Target, the ATP-cone domain of the transcriptional repressor NrdR from Koribacter versatilis: YMVVKKDGRRERFDRQKVLNGLMRACEKRPVSIGKLEAIVNEAETFVIDSPERERRTSEIGQLIMEHLKKYDKVAYVRFASVYLDFKDVRE

Starting design, a 63-residue minibinder: GEPSPDEAEIRRLDRMMAQQRRLFALLSEEQQSQYRDYVEDRLYLPDEAHEALIRLVKRVLSQ

Modelled complex:
């Protein structure tokens, strides 16, 4: 199952890469690794359940943001400041 | 009183994002996509991403 980049490139979903990124964004934040693993599991399921077993990077990022926002606002803002379109991050 | 550590970090990130938007606007659409892909592939934290953007803008302006 695949992740589609904005330019159309495709790569395999790499759950360890995503988990490592979340761990770094949550450095010194009160968010347990178990919660981060749960987010990665949901992101992986989100890709697998799609009709073509692929999702755009932006869709995966949005799902991650929605979950992270529930756990820690600082970690959410850190992640959003790098990985979302700048349009409405502050809303 | 001083802002809490969380409030201070959010304010710092807000200022960095404003600077980032200004620098990002100096890039072509293709260069913007290149920057996004580069940062996403490395899962950079905000400070690392900001430094990468500065380097890219300097390279573009030196052409």
């Amino acid at each position: 199952y695949m992740v589609v980049k904005k330019d159309g490139r495709r790569e395999r979903f790499d759950r360890q890469k995503v988990l490592n990124g979340l761990m770094r964004a949550c450095e010194k934040r009160p968010v347990s690794i178990g919660k981060l693993e749960a987010i990665v599991n949901e992101a992986e399921t989100f890709v697998i359940d799609s009709p073509e077993r692929e999702r755009r990077t932006s869709e995966i990022g949005q799902l991650i943001m929605e979950h992270l926002k529930k756990y820690d606002k600082v970690a959410y803002v850190r992640f959003a400041s790098v990985y979302l379109d700048f349009k409405d991050v502050r809303e | 009183g001083e802002p809490s550590p969380d409030e201070a970090e959010i304010r710092r990130l807000d200022r960095m994002m404003a600077q980032q938007r200004r620098l990002f606007a100096l890039l072509s659409e293709e260069q913007q996509s290149q920057y996004r892909d580069y940062v996403e592939d490395r899962l950079y934290l905000p400070d690392e991403a900001h430094e990468a953007l500065i380097r890219l803008v300097k390279r573009v302006l030196s052409q």

The site mixes hydrophobic and basic side chains. Binder helix 1 lies along target V74, V77, R78 and F86, helix 2 reaches target K5, K17 and Y83, and the following loop and helix 3 meet target R24 and V82. All structures and binding effects here are computed, and none has been checked by experiment. Each mutant is made from and compared with the baseline, the best design so far.

## Mutant 1: Y44L

Binder loop residue Y44 hydrogen-bonds through its backbone to target Y83. Is Y44L predicted to bind more tightly or more loosely?

Neither; predicted affinity is about that of the baseline, which stays. Leucine keeps the backbone bond, so the ring seems dispensable.

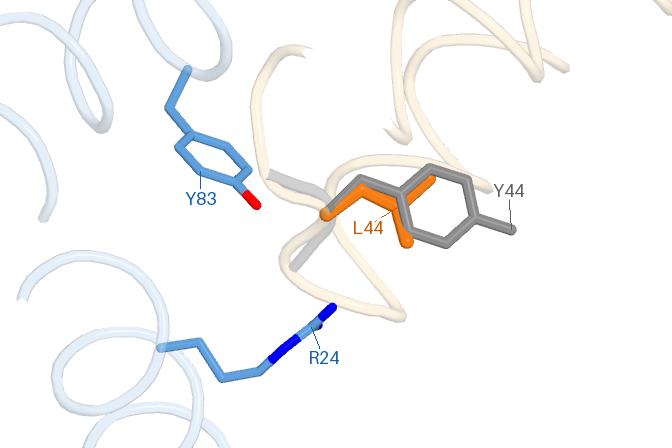
Y44L near target R24 and Y83, with the old side chain gray, the new one orange and target residues blue. These views use one predicted model apiece and draw its polar contacts as dashes; only those that persist from model to model count as bonds in the text.

## Mutant 2: S33A+R36H+E40W

On binder helix 2, S33 grazes target D7, R36 contacts target F86 and the V82 and L84 backbones, and E40 pairs with target K5 and touches Y83. What verdict would you give S33A+R36H+E40W?

Favourable; predicted binding goes up, and this becomes the baseline. A33 and H36 both meet target K6. W40 rests against target V3, T57, I60 and Y83 and hydrogen-bonds to target E11. The indole plausibly suits this partly hydrophobic patch, though this mutant cannot separate the three edits.

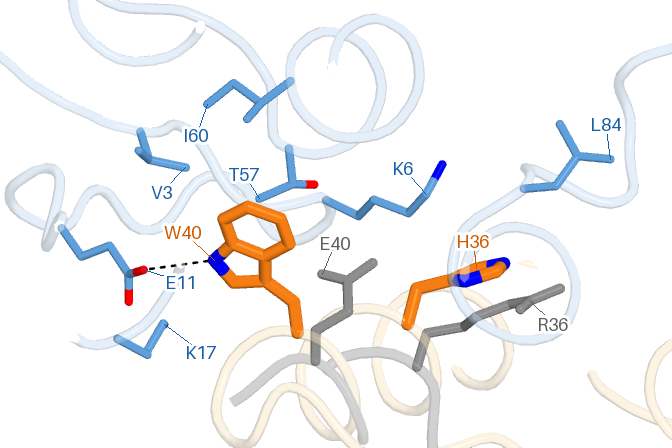
E40W and R36H with target V3, K6, E11, T57 and I60.

## Mutant 3: D6Q+W40L+P46N

Binder D6 forms a salt bridge with target R29, W40 covers the patch around target I60, and P46 sits against target R78 and V82. Would I regret ordering D6Q+W40L+P46N?

Probably; predicted binding gets much worse. No reliable bound arrangement emerges, so contacts cannot assign the blame.

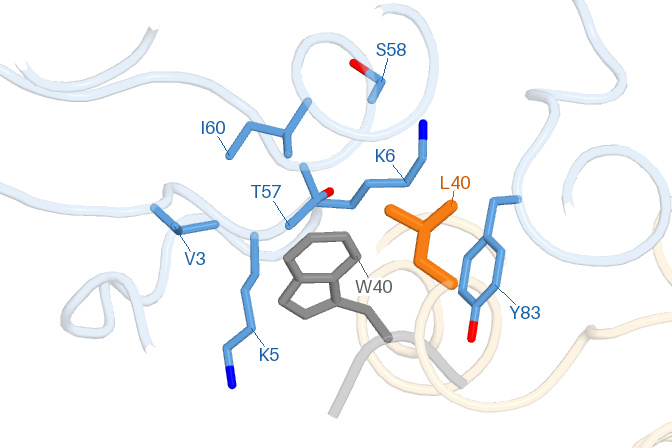
W40L laid onto the earlier design's pose, near target V3, T57, I60 and Y83.

## Mutant 4: L43P

Binder loop residue L43 touches target K17, V18, G21 and Y83, and its backbone bonds to target R24. Would ordering L43P give me a better binder?

Yes, a better one by prediction, and it becomes the baseline. P43 keeps the backbone bond and meets target N20, while binder D41 gains a salt bridge to target K17 and the binder R42 backbone bonds to target Y83. Proline may stiffen the loop in a useful shape.

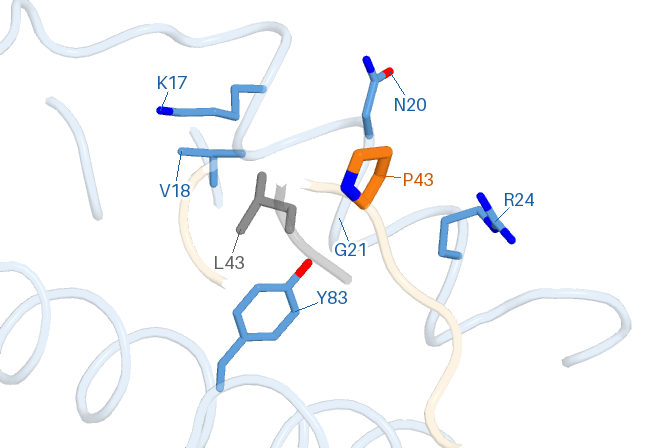
L43P beside target K17, N20, R24 and Y83.

## Mutant 5: W40E

Binder W40 now contacts target V3, E11, K17, T57 and I60. Does W40E make a tighter or a looser binder?

Far looser, the prediction says. Glutamate forms salt bridges with target K5 and K6 but leaves V3 and I60. This reversion isolates position 40 and suggests that covering the patch is worth more than pairing charges.

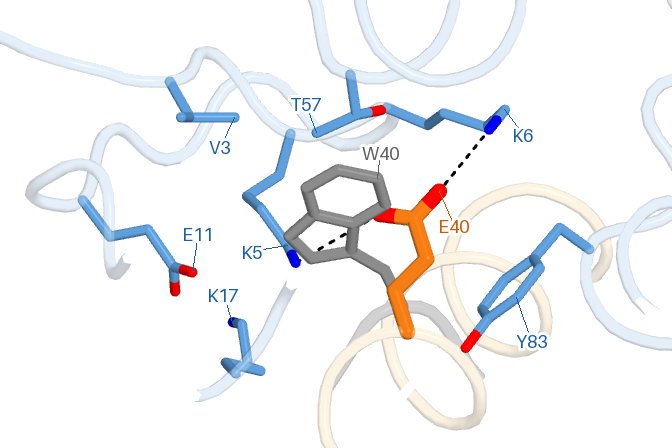
W40E among target V3, K5, K6, E11 and T57.

## Mutant 6: E29R

E29, on binder helix 2, pairs with target K87. How would you judge E29R?

Neutral; modelled binding is essentially flat, and the baseline stays. Arginine finds no lasting partner, so the lost salt bridge probably contributes little.

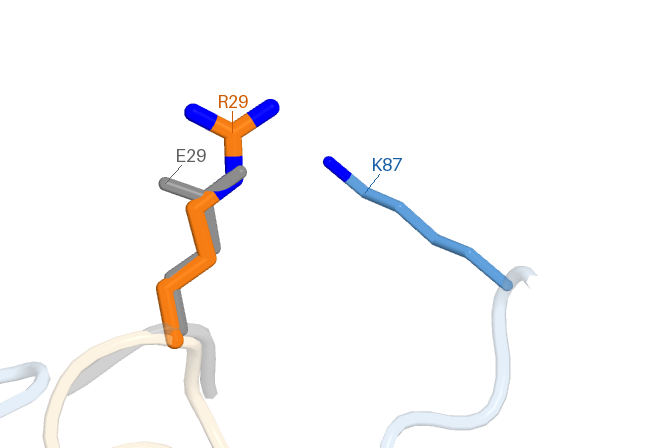
E29R near target K87.

## Mutant 7: D37Q

Binder D37 lies against target K5 and K6 and hydrogen-bonds to the target backbone at K6 and D7, despite D7's like charge. Is D37Q an order I'd regret?

Probably; computed binding gets worse. Glutamine keeps only the contact with target K5, and binder D41 loses its bridge to that lysine. The short carboxylate's bonds apparently outweigh any repulsion.

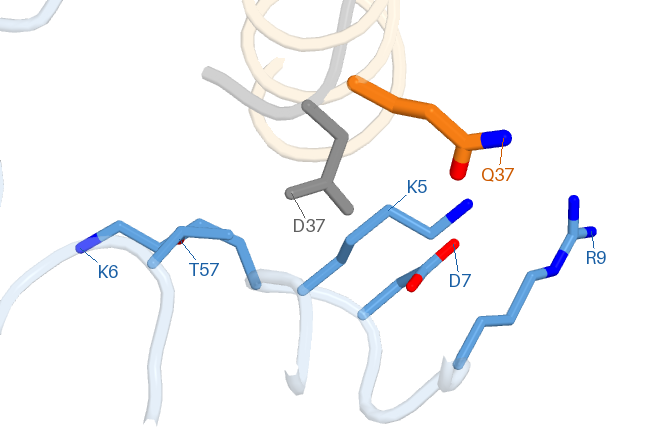
D37Q beside target K5, K6 and D7.

## Mutant 8: M17W+Q20Y+E29Y

Binder M17, Q20 and E29 contact target S81, F86 and K87, respectively. Would M17W+Q20Y+E29Y give me a better binder?

No, it is predicted to be much worse. W17 still touches target S81, but neither tyrosine holds a contact. Since position 29 tolerates arginine, suspicion leans toward the bulky helix 1 edits, though neither is isolated.

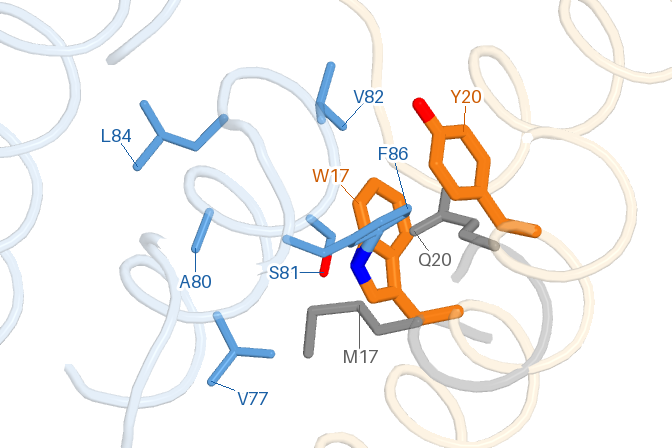
M17W and Q20Y near target A80, S81 and F86.

## Mutant 9: E9Q+L13M+V39T

Binder E9 pairs with target R78, L13 rests on target V77 and R78, and V39 touches target V82. Is E9Q+L13M+V39T tighter or looser than the baseline?

Much looser by prediction, with no dependable placement on the target. Losing a charge while altering hydrophobic packing could be responsible, but there are no contacts to check.

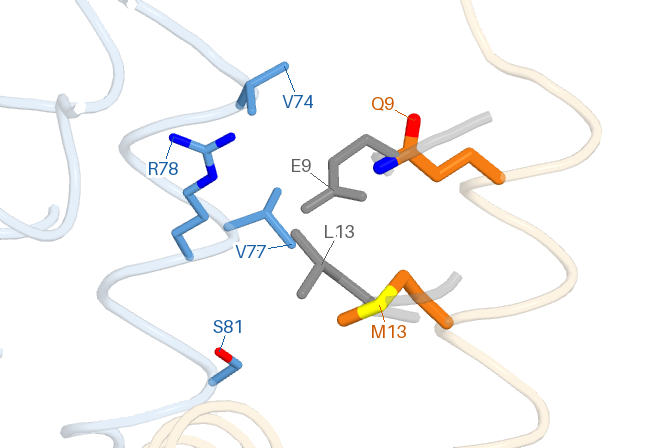
L13M and E9Q laid onto the earlier design's pose, near target V77 and R78.

## Mutant 10: D6S+P43A+P46T

Binder D6 pairs with target R29, P43 meets target N20 and R24, and P46 lies on target R78 and V82. What is your verdict on D6S+P43A+P46T?

Unfavourable; predicted binding falls sharply. S6 hydrogen-bonds to target R29, A43 makes little contact, and T46 bonds to the target backbone at V77 and R78. The new bonds seemingly cannot repay the loss of a salt bridge and both rigid prolines.

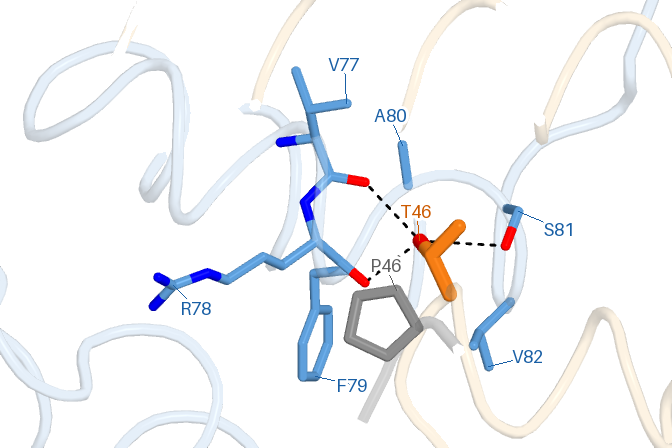
P46T beside target V77, R78, S81 and V82.

## Mutant 11: I10F

I10, on binder helix 1, nestles against target K73, V74 and V77. Would I regret I10F?

Probably; binding is expected to weaken. Phenylalanine loses target V74, and binder Q20 leaves target F86. Despite some new packing elsewhere, the flat ring seems a poorer fit than branched isoleucine.

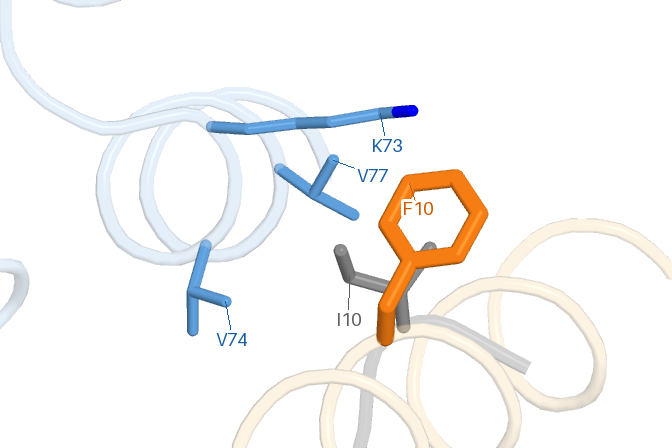
I10F with target K73, V74 and V77.

## Mutant 12: P43G

Binder P43 touches target N20 and bonds through its backbone to target R24. Would P43G improve on the binder I have?

No, it models as a worse binder. The bond survives, but the contact with target N20 goes, as does binder R42's bond to target Y83. This fits the idea that rigidity helps here.

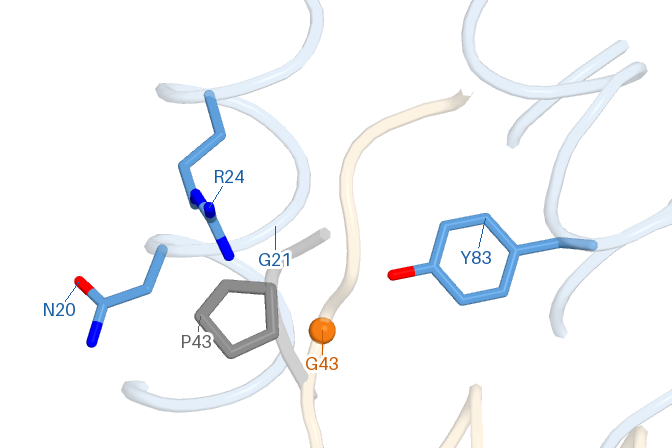
P43G near target N20, R24 and Y83.

## Mutant 13: A33Y+D37Y+W40Y

Binder A33 and D37 sit against target K6, while W40 covers target V3, T57 and I60. Does A33Y+D37Y+W40Y tighten or loosen binding?

It loosens predicted binding greatly. Y33 has no stable partner, Y37 shifts to target D7 and R9, and Y40 moves to target K6 and Y83. Losing both the backbone grip near target K6 and the hydrophobic patch is a likely cause.

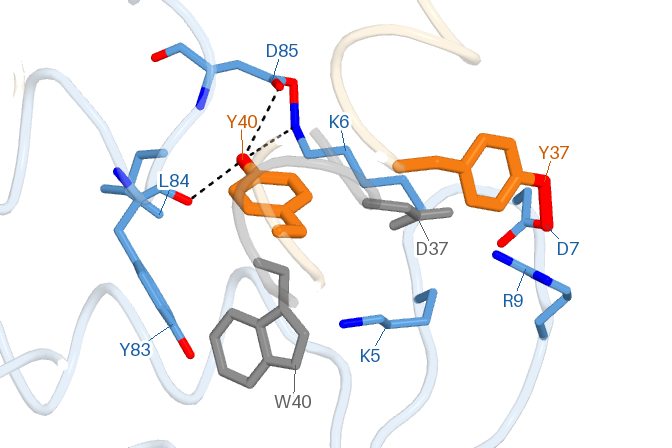
W40Y and D37Y with target K6, D7, R9 and Y83.

## Mutant 14: D41Y

Binder D41 bridges target K5 and K17, close to the acidic target E11. What verdict does D41Y deserve?

Unfavourable; computed binding goes down. Tyrosine leans on target K17 but cannot form salt bridges, suggesting that these lysines favor an acid.

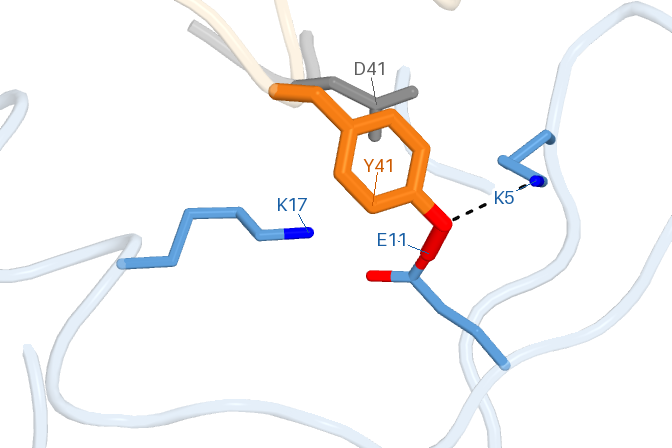
D41Y among target K5, E11 and K17.

## Mutant 15: W40D

Binder W40 spans target V3, K17, T57 and I60 and bonds to target E11. Would I be sorry to order W40D?

Probably; predicted binding is far weaker. Aspartate only pairs with target K5. As with glutamate, charge seems a poor substitute for the indole's broad surface and hydrogen-bond donor.

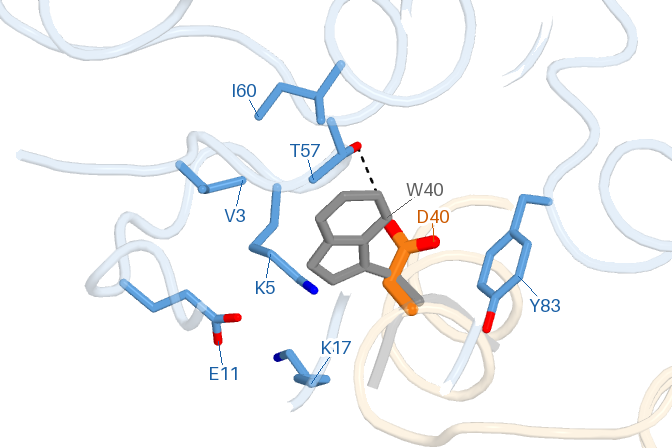
W40D with target V3, K5, E11, T57 and I60.

## Mutant 16: L45G

Binder loop residue L45 rests on target R24. Would ordering L45G get me a better binder?

Yes, a better binder is predicted, and it becomes the baseline. Glycine only brushes target R24 and V82, and the loop loses contacts with target N20 and Y83. The contacts do not explain the gain; glycine may ease the turn into helix 3.

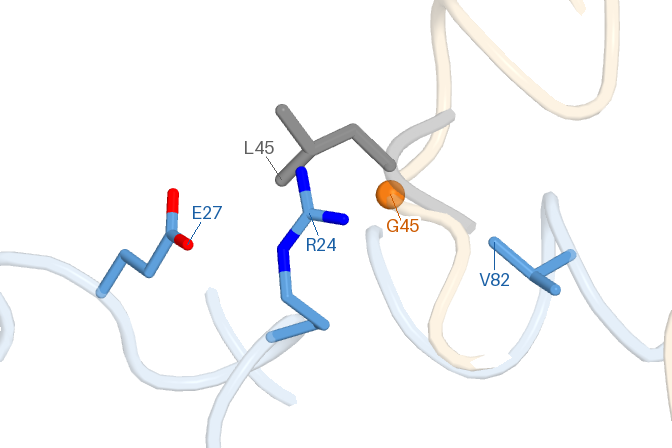
L45G near target R24, E27 and V82.

## Mutant 17: D6L

D6, on binder helix 1, pairs with target R29 and touches target V74. Is D6L a tighter or a looser binder?

Looser, as modelled. Leucine hardly reaches either residue, so it probably surrenders the salt bridge without useful packing in return.

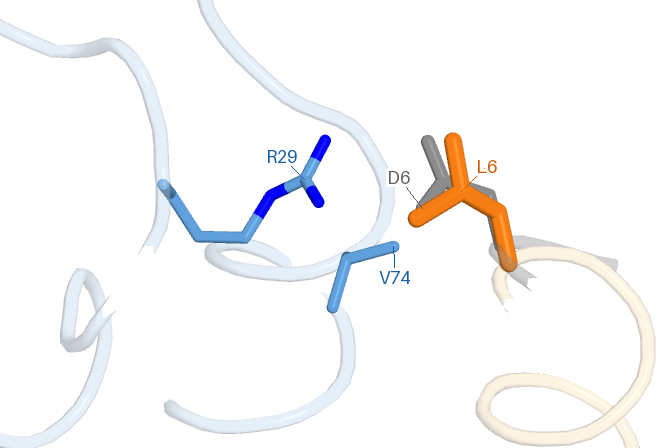
D6L beside target R29 and V74.

## Mutant 18: E9W+Q32L+D37Q

Binder E9 pairs with target R78, Q32 touches target F86, and D37 holds the target backbone at K6 and D7. How would you rate E9W+Q32L+D37Q?

Strongly unfavourable; predicted binding drops, and the bound position is uncertain. D37Q alone hurts an earlier baseline, so it may contribute, but the other edits' shares are unknown.

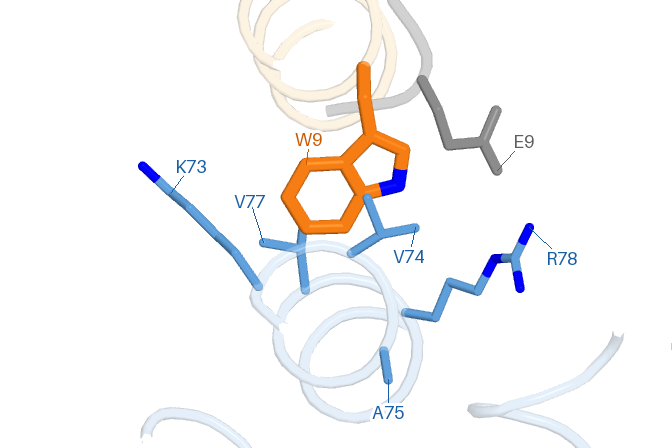
E9W laid onto the earlier design's pose, near target V74, V77 and R78.

## Mutant 19: M17D+A33M+P43Y

Binder M17 lies on target A80 and S81, A33 touches target K6, and the P43 backbone bonds to target R24. Would M17D+A33M+P43Y give me a better binder?

No, a much worse one is expected. D17 only skims target F86 and R90, M33 keeps target K6, and Y43 adds target K17 and N20. Lost methionine packing and a less rigid loop are both plausible causes.

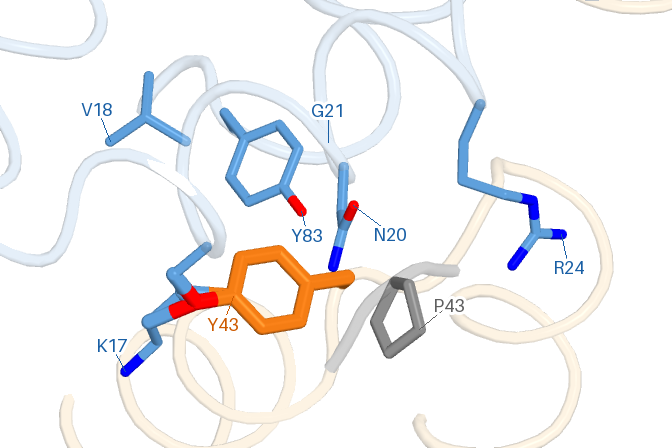
P43Y beside target K17, N20 and R24.

## What this target wants

The best design carries S33A+R36H+E40W+L43P+L45G and is predicted to bind far better than the start, with a confidently modelled interface.

Its sequence: GEPSPDEAEIRRLDRMMAQQRRLFALLSEEQQAQYHDYVWDRPYGPDEAHEALIRLVKRVLSQ

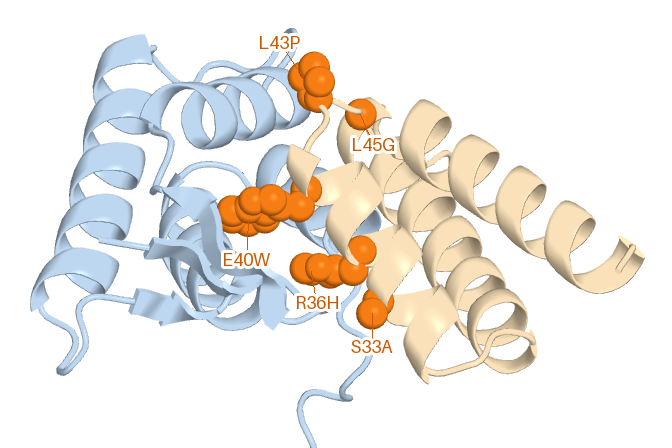
The whole final complex, with the target pale blue, the binder pale orange and side chains that differ from the start as orange spheres.

The predictions most clearly favor tryptophan at binder position 40, covering target V3, T57 and I60 and bonding to target E11. They also favor aspartates at binder position 6 for target R29, at 37 for the target backbone at K6 and D7, and at 41 for target K5 and K17. In the binder loop they prefer rigid proline at 43 and glycine at 45.

On binder helix 1, isoleucine at 10 fares better than phenylalanine. Binder E9, L13 and M17, along with P46 in helix 3, also look worth keeping, although they change only in combined mutants. Binder positions 29 and 44 tolerate the single edits tried.

The predictions argue against an acid at binder position 40, glycine at 43, neutral replacements for those three aspartates, and adding several bulky aromatics at once.